Researcher: The surface this antibody Fv covers is mostly beta strand, with adjoining loops and a short helix, on a DUF7264 domain-containing protein from Nocardioides kribbensis.

The target sequence is: MTTLKLGVDPGDMELILTDGADFRADIIKEEGGVDTNWPAGTSLTLSITGDAATYAWPAVIAGATASWSVDKADTALIAARSKVRLIYVNGTTDRVLFSGVVSRRG

The starting design is: VH: QVQLQQPGTELVKPGASVKLSCKASGYTFLNYYMHWVKQRPGQGLEWIGHIFPAIGVTNYNEKFKRMATLTVDKSSSTAYMQLSSLTSEDSAVYYCARTLGPNNRALGYWGQGTSVTVSS VL: EIQMTQTTSSLSASLGDRVTISCRASQDIKNYLNWYQQKPDGTVKLLIYYASKLQSGVPSRFSGSGSGTDYSLTISNLEQEDIATYFCQQSLSWLQTFGGGTKLEIK

Predicted structure:
């Protein structure tokens, strides 16, 4: 019972969208319980794959905090169970940090 | 100072392709959608499509999907639109435009436009 | 697809006049309505976003109003530099659409 696994799996995520509401969320980068700034030049994007289109929702980064503020007009376009990924880009580094699905709340 | 630099003119033969450039400066290129808009002489504005540079996400107006391809070069902060199989109907000014903010779809900053002439 | 209509394709006015340009959407666009100015040399700039918010650097004689399907751009105290074509545009959806434009000339 030995399978060699090479590579790093993304974490699991769920993107929760509420009908009729904006999407607002923050994430804070921490190392050892201490807030640590995102590296300079970081782009953090929620990539959401729908049937006819793919949507990119970029975060605004300030220090250790990455923030989303997405209008309800945009959140209304997203179907439940849509695939979502949180994508980190910085220089030559492209990583999927988290992967999961959209859940809608009524 | 946000600036979008486009070449002024392109002359192209029918049936050929052209690759239009839009060089961005004065902001973080990766974090804003770049849009492309067509205007035929004496006509209104038509939205072609957009690209999000950090991850290469594109969406197109169905009218242009078979002829337009949007790409970026992150290292040079340059967006490109390739137009293929050109006819005289494709003679127009083509603008690039950046959104007002990362999550604001108003087109806040515009290039000067590239005038494409398709002639035999 | 959301269609945008500017029924007035051109109008003439005198310096100092107050001018109103109308725009109608085929459905409620919830104030996601933007106005652009295109000068005769082809230069385009954003004037108004979210129906009534003035873009930085735009003179206060420009104002936007409206809701639902009916929107207006008002230019008070017309100046020579206001000779341009004005376009409305909806940004409710990612598939953005423009009105046909209203060309403003000064007598």
């Amino acid at each position: 019972m030995t399978t060699l696994k090479l590579g790093v799996d993304p974490g699991d995520m769920e993107l929760i969208l509420t009908d009729g509401a904006d999407f607002r969320a923050d994430i804070i980068k921490e190392e050892g319980g201490v807030d640590t700034n995102w590296p300079a030049g970081t782009s953090l994007t929620l990539s959401i794959t729908g049937d006819a289109a793919t949507y990119a929702w970029p975060a605004v980064i300030a220090g250790a905090t990455a923030s989303w503020s997405v209008d309800k007009a945009d959140t209304a376009l997203i179907a439940a169970r849509s695939k979502v990924r949180l994508i980190y880009v910085n220089g030559t580094t492209d990583r999927v940090l988290f992967s999961g699905v959209v859940s809608r709340r009524g | 100072q946000v600036q979008l630099q486009q070449p002024g003119t392109e002359l192209v033969k029918p049936g050929a392709s052209v690759k239009l450039s839009c060089k961005a400066s004065g902001y973080t290129f990766l974090n804003y959608y770049m849009h492309w808009v067509k205007q035929r002489p004496g006509q209104g504005l038509e939205w072609i499509g957009h690209i999000f540079p950090a991850i290469g996400v594109t969406n197109y107006n169905e009218k242009f999907k078979r002829m337009a391809t949007l790409t970026v070069d992150k290292s040079s902060s340059t967006a490109y639109m390739q137009l293929s199989s050109l006819t005289s109907e494709d003679s127009a000014v083509y603008y690039c435009a950046r959104t007002l903010g990362p999550n604001n779809r108003a087109l806040g900053y515009w290039g000067q436009g590239t005038s494409v002439t398709v002639s035999s | 697809e959301i269609q945008m209509t500017q029924t007035t394709s051109s109008l003439s006015a005198s310096l100092g006049d107050r001018v109103t340009i109308s725009c109608r959407a085929s459905q409620d666009i919830k104030n996601y309505l933007n106005w652009y100015q295109q000068k005769p040399d082809g230069t385009v700039k954003l004037l108004i976003y979210y129906a009534s918010k003035l873009q930085s650097g735009v003179p206060s004689r420009f104002s936007g109003s409206g809701s639902g399907t009916d929107y207006s751009l008002t230019i008070s105290n017309l100046e020579q530099e206001d000779i341009a074509t004005y376009f409305c545009q909806q940004s409710l959806s990612w598939l953005q659409t423009f009105g046909g434009g209203t060309k403003l000339e000064i007598k």

How do they meet?

Modeller: Every structure and outcome here is a prediction, and nothing rests on binding measurements. Numbering is sequential along each chain; H: and L: mark the antibody's heavy and light chains, and unprefixed residues are the target's.

CDR-H2 lies across the strands, with H:Phe52 against Thr45, Ala56 and Pro58. H:Tyr33 and H:Asn59 hydrogen-bond to the backbone of Ala56 and Thr54, respectively. At the helix, H:Arg105 forms a salt bridge with Asp74, while L:Tyr32 meets Asp71 and Ala73.

Researcher: What happens in the first trial, L:Trp94 to Tyr in CDR-L3?

Modeller: Predicted binding is about the same. Tryptophan rests against Ala53 and Tyr55, and the smaller tyrosine keeps only Tyr55, which suggests the Ala53 contact matters little. The starting design remains the running best.

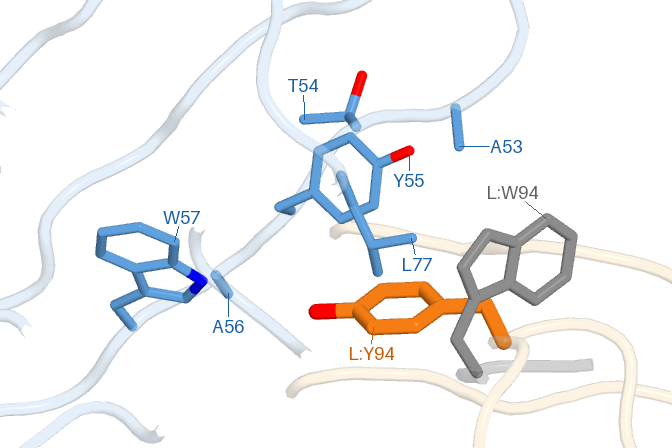
L:Trp94 to Tyr near Ala53 and Tyr55, with the old side chain gray, the new one orange and target residues blue. Each close-up shows one of several predicted models, with close polar atoms joined by dashes; a bond that most other predictions lack is treated as absent in the text.

Researcher: What about H:Ile55 to Tyr in CDR-H2, with H:Pro102 to Leu in CDR-H3?

Modeller: The pair brings a large predicted loss. The isoleucine packs against Thr45 and Ile87, while the proline only grazes Pro58. After the edits the antibody cannot be placed reliably, and this trial cannot separate their effects.

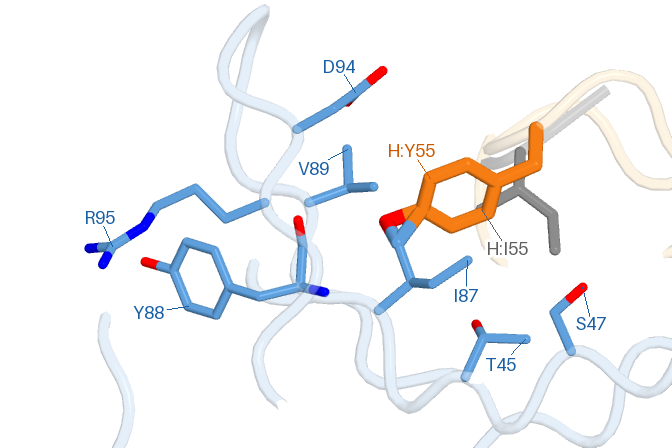
H:Ile55 to Tyr, with Thr45, Ile87 and Val89.

Researcher: And H:Pro102 to Tyr alone?

Modeller: It performs about equally in silico. The ring extends the faint touch on Pro58 into packing against Pro58 and Val60, but covering more nonpolar surface brings no clear advantage. Proline stays.

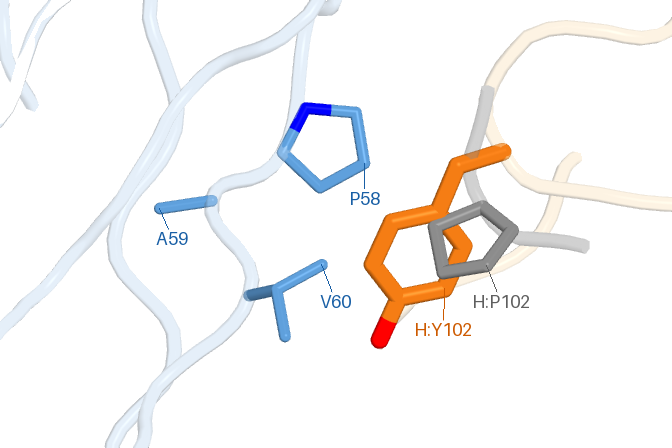
H:Pro102 to Tyr beside Pro58, Ala59 and Val60.

Researcher: How does H:Ile55 to Phe fare?

Modeller: Predicted binding is far weaker. Isoleucine's fit against Thr45 and Ile87 gives way to an uncertain binding pose. Since phenylalanine is also hydrophobic, shape is the likely problem: a broad, rigid ring may not fit where a branched chain does. That could also explain the result with tyrosine here.

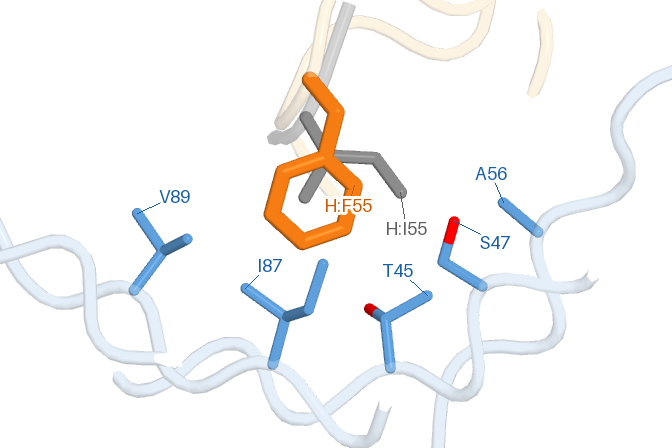
H:Ile55 to Phe, with Thr45, Ile87 and Val89.

Researcher: What does L:Leu92 to Ile do in CDR-L3?

Modeller: There is no clear predicted change. Leucine only brushes Ala73 on the helix, whereas isoleucine packs against it. An alanine offers little surface to bury, which may be why it makes no difference. The starting design stands.

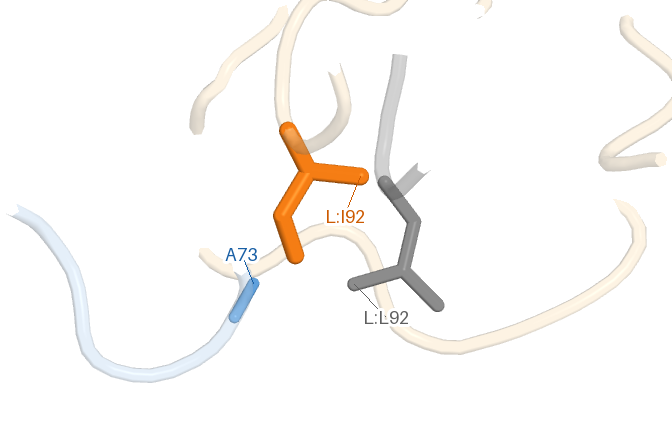
L:Leu92 to Ile next to Ala73.

Researcher: And H:Pro53 to Met, in CDR-H2?

Modeller: It outperforms the start in silico and becomes the running best. Neither residue makes steady contact with the target, so the effect is probably indirect, perhaps through the loop settling differently without proline's constraint.

New packing appears between H:Asn31 and Ser43, H:Tyr33 and Pro58, and H:Val57 and Tyr55. Meanwhile H:Asn103 loses its hydrogen bond to the Ser69 backbone, and L:Tyr32 gives up its bond to Asp71 and its packing on Ala73.

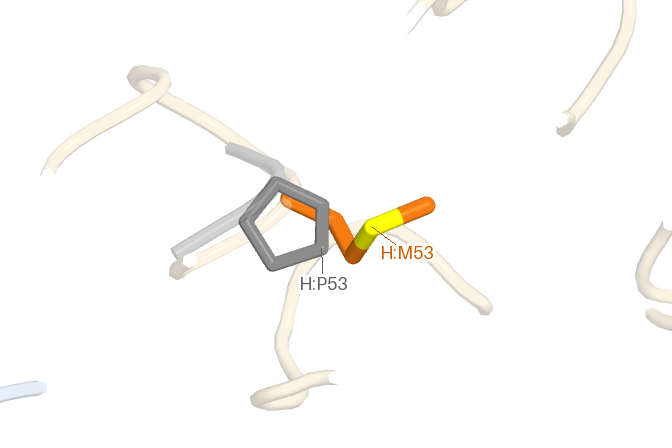
H:Pro53 to Met, with no target residue close enough to be drawn.

Researcher: With that methionine in place, what does L:Trp94 to Tyr do?

Modeller: Predicted binding is essentially unchanged. Tryptophan now lies against Tyr55 and Leu77, and tyrosine reaches both, so either ring seems adequate. The edit is not kept.

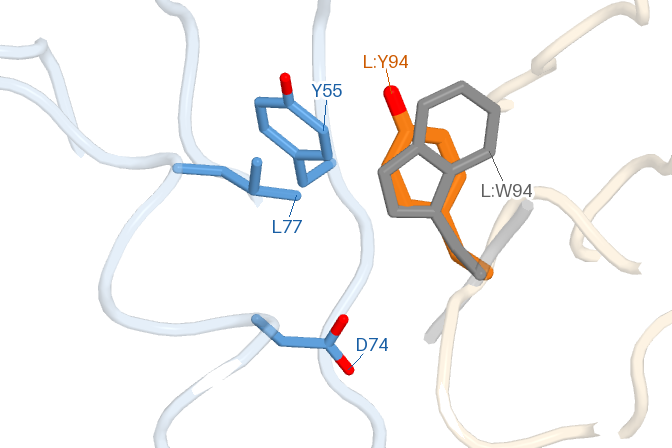
L:Trp94 to Tyr, with Tyr55, Asp74 and Leu77.

Researcher: Suppose H:Asn103 to Gln in CDR-H3 accompanies L:Trp94 to Tyr?

Modeller: That gives a large predicted gain, and both edits enter the running best. Asparagine packs against Val60; glutamine keeps that contact and adds hydrogen bonds to the backbone of Pro58 and Ser67. L:Tyr94 still meets Tyr55 and Leu77, while H:Pro102 loses contact with Ala59.

Because the tyrosine alone made no difference, glutamine is the likely source. Its extra methylene plausibly brings the amide within reach of the target's backbone.

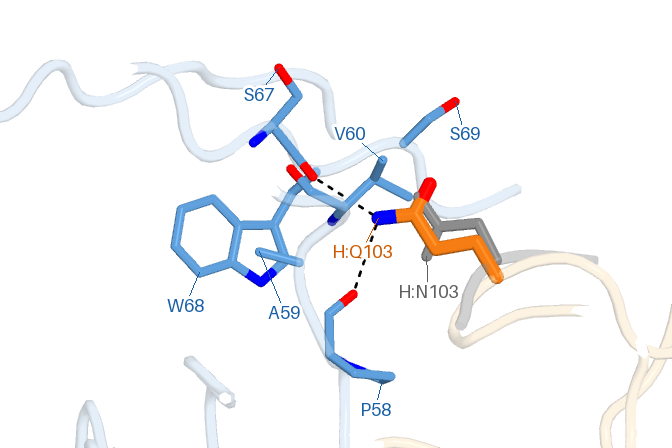
H:Asn103 to Gln among Pro58, Val60 and Ser67.

Researcher: What comes of L:Tyr94 to Ile?

Modeller: Predicted binding is weaker, so tyrosine stays. Isoleucine still touches Tyr55 but loses Leu77. An aromatic ring apparently spans the distance from strand to helix better than this shorter side chain.

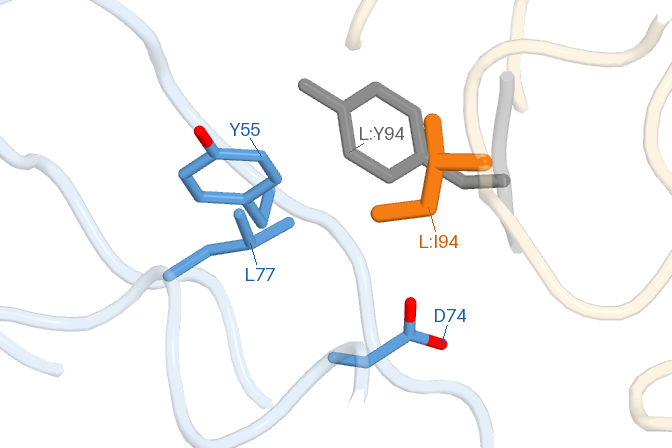
L:Tyr94 to Ile, with Tyr55, Asp74 and Leu77.

Researcher: And L:Lys30 to Leu, in CDR-L1?

Modeller: It is level with the running best in silico and is not adopted. Lysine forms salt bridges with Asp22 and Asp71, while leucine has no lasting contact. L:Leu92 also leaves Asp71, and H:Asn31 gains a hydrogen bond to the Ala59 backbone. The salt bridges may be worth little because water competes for the charges, or the new bond may compensate.

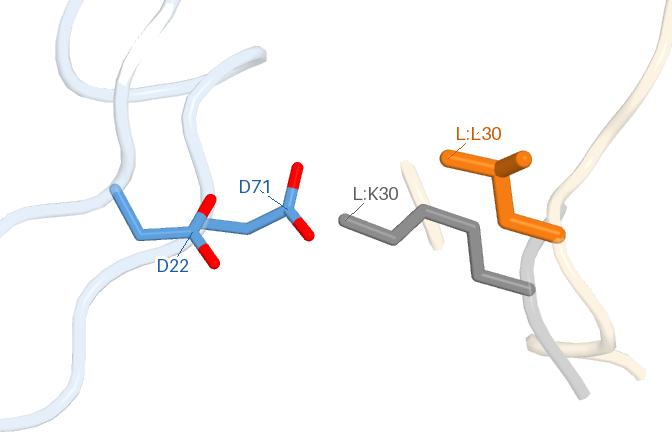
L:Lys30 to Leu near Asp22 and Asp71.

Researcher: How about H:Tyr33 to Val in CDR-H1, with H:Pro102 to Val?

Modeller: The result is a predicted loss. H:Val33 retains neither tyrosine's hydrogen bond to the Ala56 backbone nor its packing on Pro58. H:Val102 keeps Pro58 but loses Val60, and H:Phe52 comes away from Thr45. Valine lacks tyrosine's reach and hydroxyl, although either edit could be responsible.

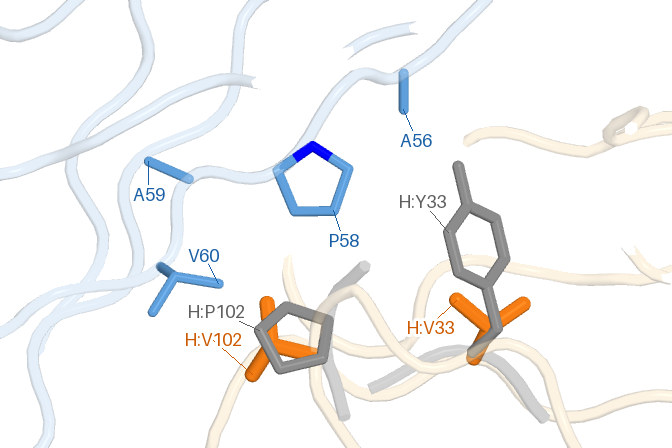
H:Pro102 to Val and H:Tyr33 to Val, with Ala56, Pro58 and Val60.

Researcher: What follows from H:Val57 to Pro in CDR-H2, with H:Pro102 to Glu?

Modeller: The design underperforms by a wide margin in silico. Valine lies along Thr54, Tyr55 and Ala56, whereas proline keeps only Thr54. Glutamate hardly reaches Pro58 and Val60, a nonpolar patch poorly suited to a charge.

Elsewhere, H:Tyr33 leaves Pro58, H:Ala54 leaves Val89, L:Leu92 leaves Asp71, and L:Lys30 approaches the like-charged Lys72. New hydrogen bonds from H:Asn31 and L:Tyr94 to the target's backbone apparently cannot compensate. Neither edit can be singled out.

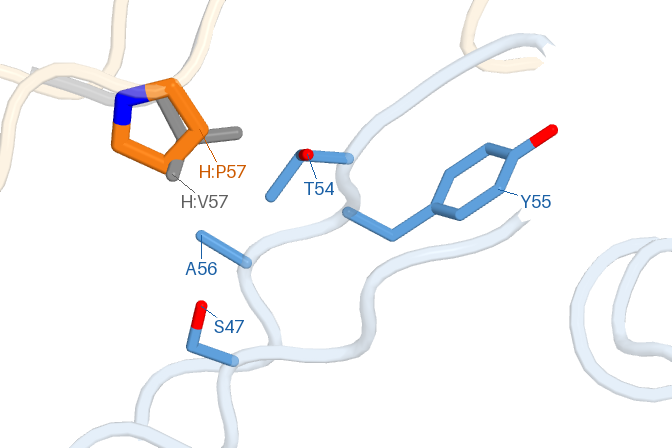
H:Val57 to Pro beside Thr54, Tyr55 and Ala56.

Researcher: And H:Tyr33 to Leu together with H:Ile55 to Glu?

Modeller: Predicted binding is much weaker. The original residues engage Ala56 and Pro58, and Thr45 and Ile87, respectively; with the replacements, no dependable pose emerges. Leucine cannot make tyrosine's hydrogen bond, and glutamate would put a charge against Ile87, so either or both may contribute.

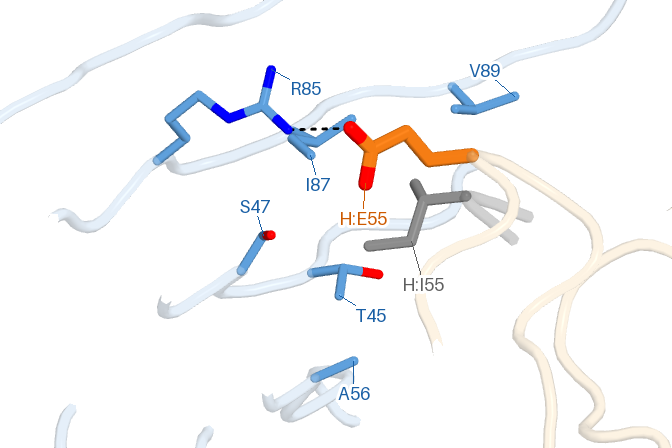
H:Ile55 to Glu, with Thr45, Arg85 and Ile87.

Researcher: What about H:Val57 to Asn with H:Thr58 to Trp, both in CDR-H2?

Modeller: Together they underperform the running best in silico. Asparagine keeps valine's packing and adds hydrogen bonds to Ser47 and the Tyr55 backbone. Threonine only skims Thr54, whereas tryptophan covers Ala52, Ala53 and Thr54, and its backbone hydrogen-bonds to Thr54.

However, H:Asn59 trades its bond to the Thr54 backbone for packing on Ala53, H:Pro102 loses Val60, and L:Lys30 nears Lys72. The added contacts may come at the expense of better ones, though the contacts alone do not settle it.

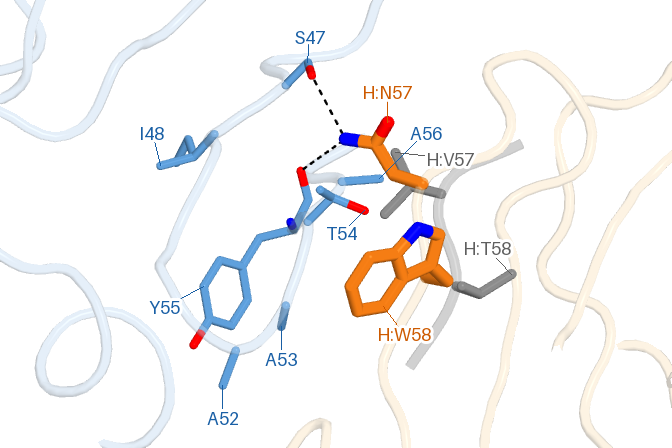
H:Val57 to Asn and H:Thr58 to Trp, with Ser47, Ala53, Thr54 and Tyr55.

Researcher: How does H:Pro102 to Tyr behave in the present running best?

Modeller: Here it produces a large predicted loss. Both residues pack against Pro58 and Val60, but the surroundings shift. H:Asn31 moves from Ser43 to Pro58, H:Tyr33 loses Pro58, and H:Ala54 loses Val89, while H:Asn59 gains Ala53 and L:Tyr32 gains Ala73.

The same edit was neutral in the starting design. The fit reached with H:Met53 and H:Gln103 may leave less room for a ring.

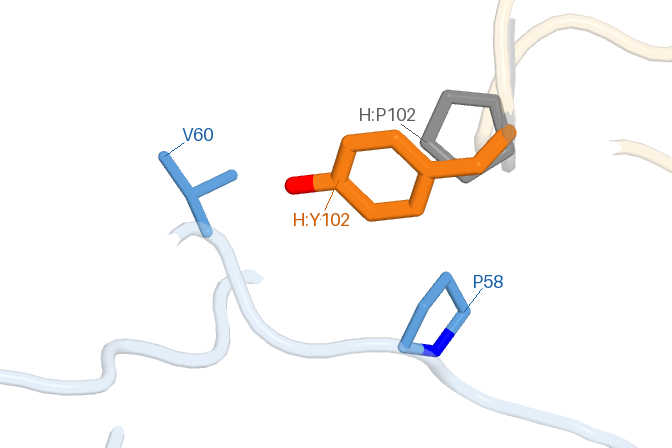
H:Pro102 to Tyr near Pro58 and Val60, with the old binder laid onto the new pose.

Researcher: What happens with L:Tyr94 to Trp?

Modeller: Predicted binding holds about steady, and tyrosine is retained. Tryptophan keeps Tyr55 and Leu77, its backbone hydrogen-bonds to Asp74, and H:Asn59 picks up Tyr55. Since the reversal costs nothing evident, it supports crediting H:Gln103 with the earlier gain.

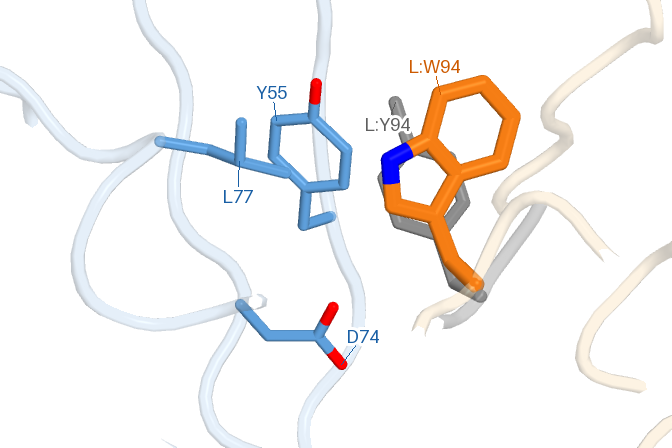
L:Tyr94 to Trp, with Tyr55, Asp74 and Leu77.

Researcher: And L:Leu92 to His?

Modeller: Neither a gain nor a loss is predicted, so leucine stays. Its packing against Asp71 and Ala73 is exchanged for a hydrogen bond to Asp71. This spot seems to accept polar and nonpolar partners alike.

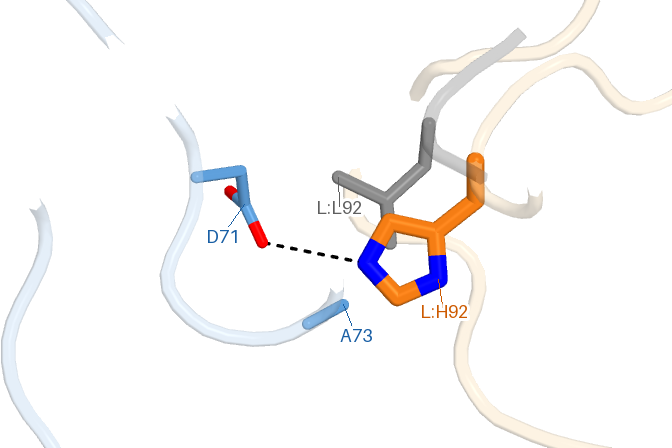
L:Leu92 to His beside Asp71 and Ala73.

Researcher: Which design is best overall?

Modeller: The one carrying H:Pro53 to Met, H:Asn103 to Gln and L:Trp94 to Tyr. Its predicted binding is far stronger than the start's, and its interface is modelled with confidence.

Its sequence is: VH: QVQLQQPGTELVKPGASVKLSCKASGYTFLNYYMHWVKQRPGQGLEWIGHIFMAIGVTNYNEKFKRMATLTVDKSSSTAYMQLSSLTSEDSAVYYCARTLGPQNRALGYWGQGTSVTVSS VL: EIQMTQTTSSLSASLGDRVTISCRASQDIKNYLNWYQQKPDGTVKLLIYYASKLQSGVPSRFSGSGSGTDYSLTISNLEQEDIATYFCQQSLSYLQTFGGGTKLEIK

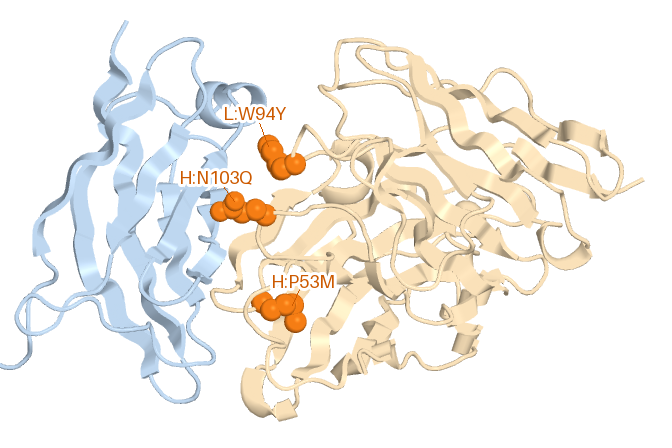
The final complex, with the target pale blue, the binder pale orange and side chains that differ from the start as orange spheres.

Researcher: So what does this target want from a binder?

Modeller: The predictions favor close packing on the strands, with hydrogen bonds to their backbone. That means a branched hydrophobic residue at H:Ile55 against Thr45 and Ile87, an amide long enough to reach Pro58 and Ser67 at H:Gln103, and an aromatic ring at L:Tyr94 spanning Tyr55 and Leu77. H:Met53 seems to help indirectly, and compact H:Pro102 suits Pro58 and Val60.

H:Tyr33 and H:Val57 look worth keeping, though they were changed only alongside other edits. H:Phe52, H:Asn59 and the salt bridges from H:Arg105 to Asp74 and H:Lys74 to Asp94 also contribute contacts but are untested. L:Lys30 and L:Leu92 appear tolerant of change.

The predictions argue against a ring at H:55, a ring at H:102 in the improved interface, and a shorter aliphatic residue at L:94. More tentatively, they disfavor charges against the nonpolar patches and new contacts that displace the existing fit along the strands.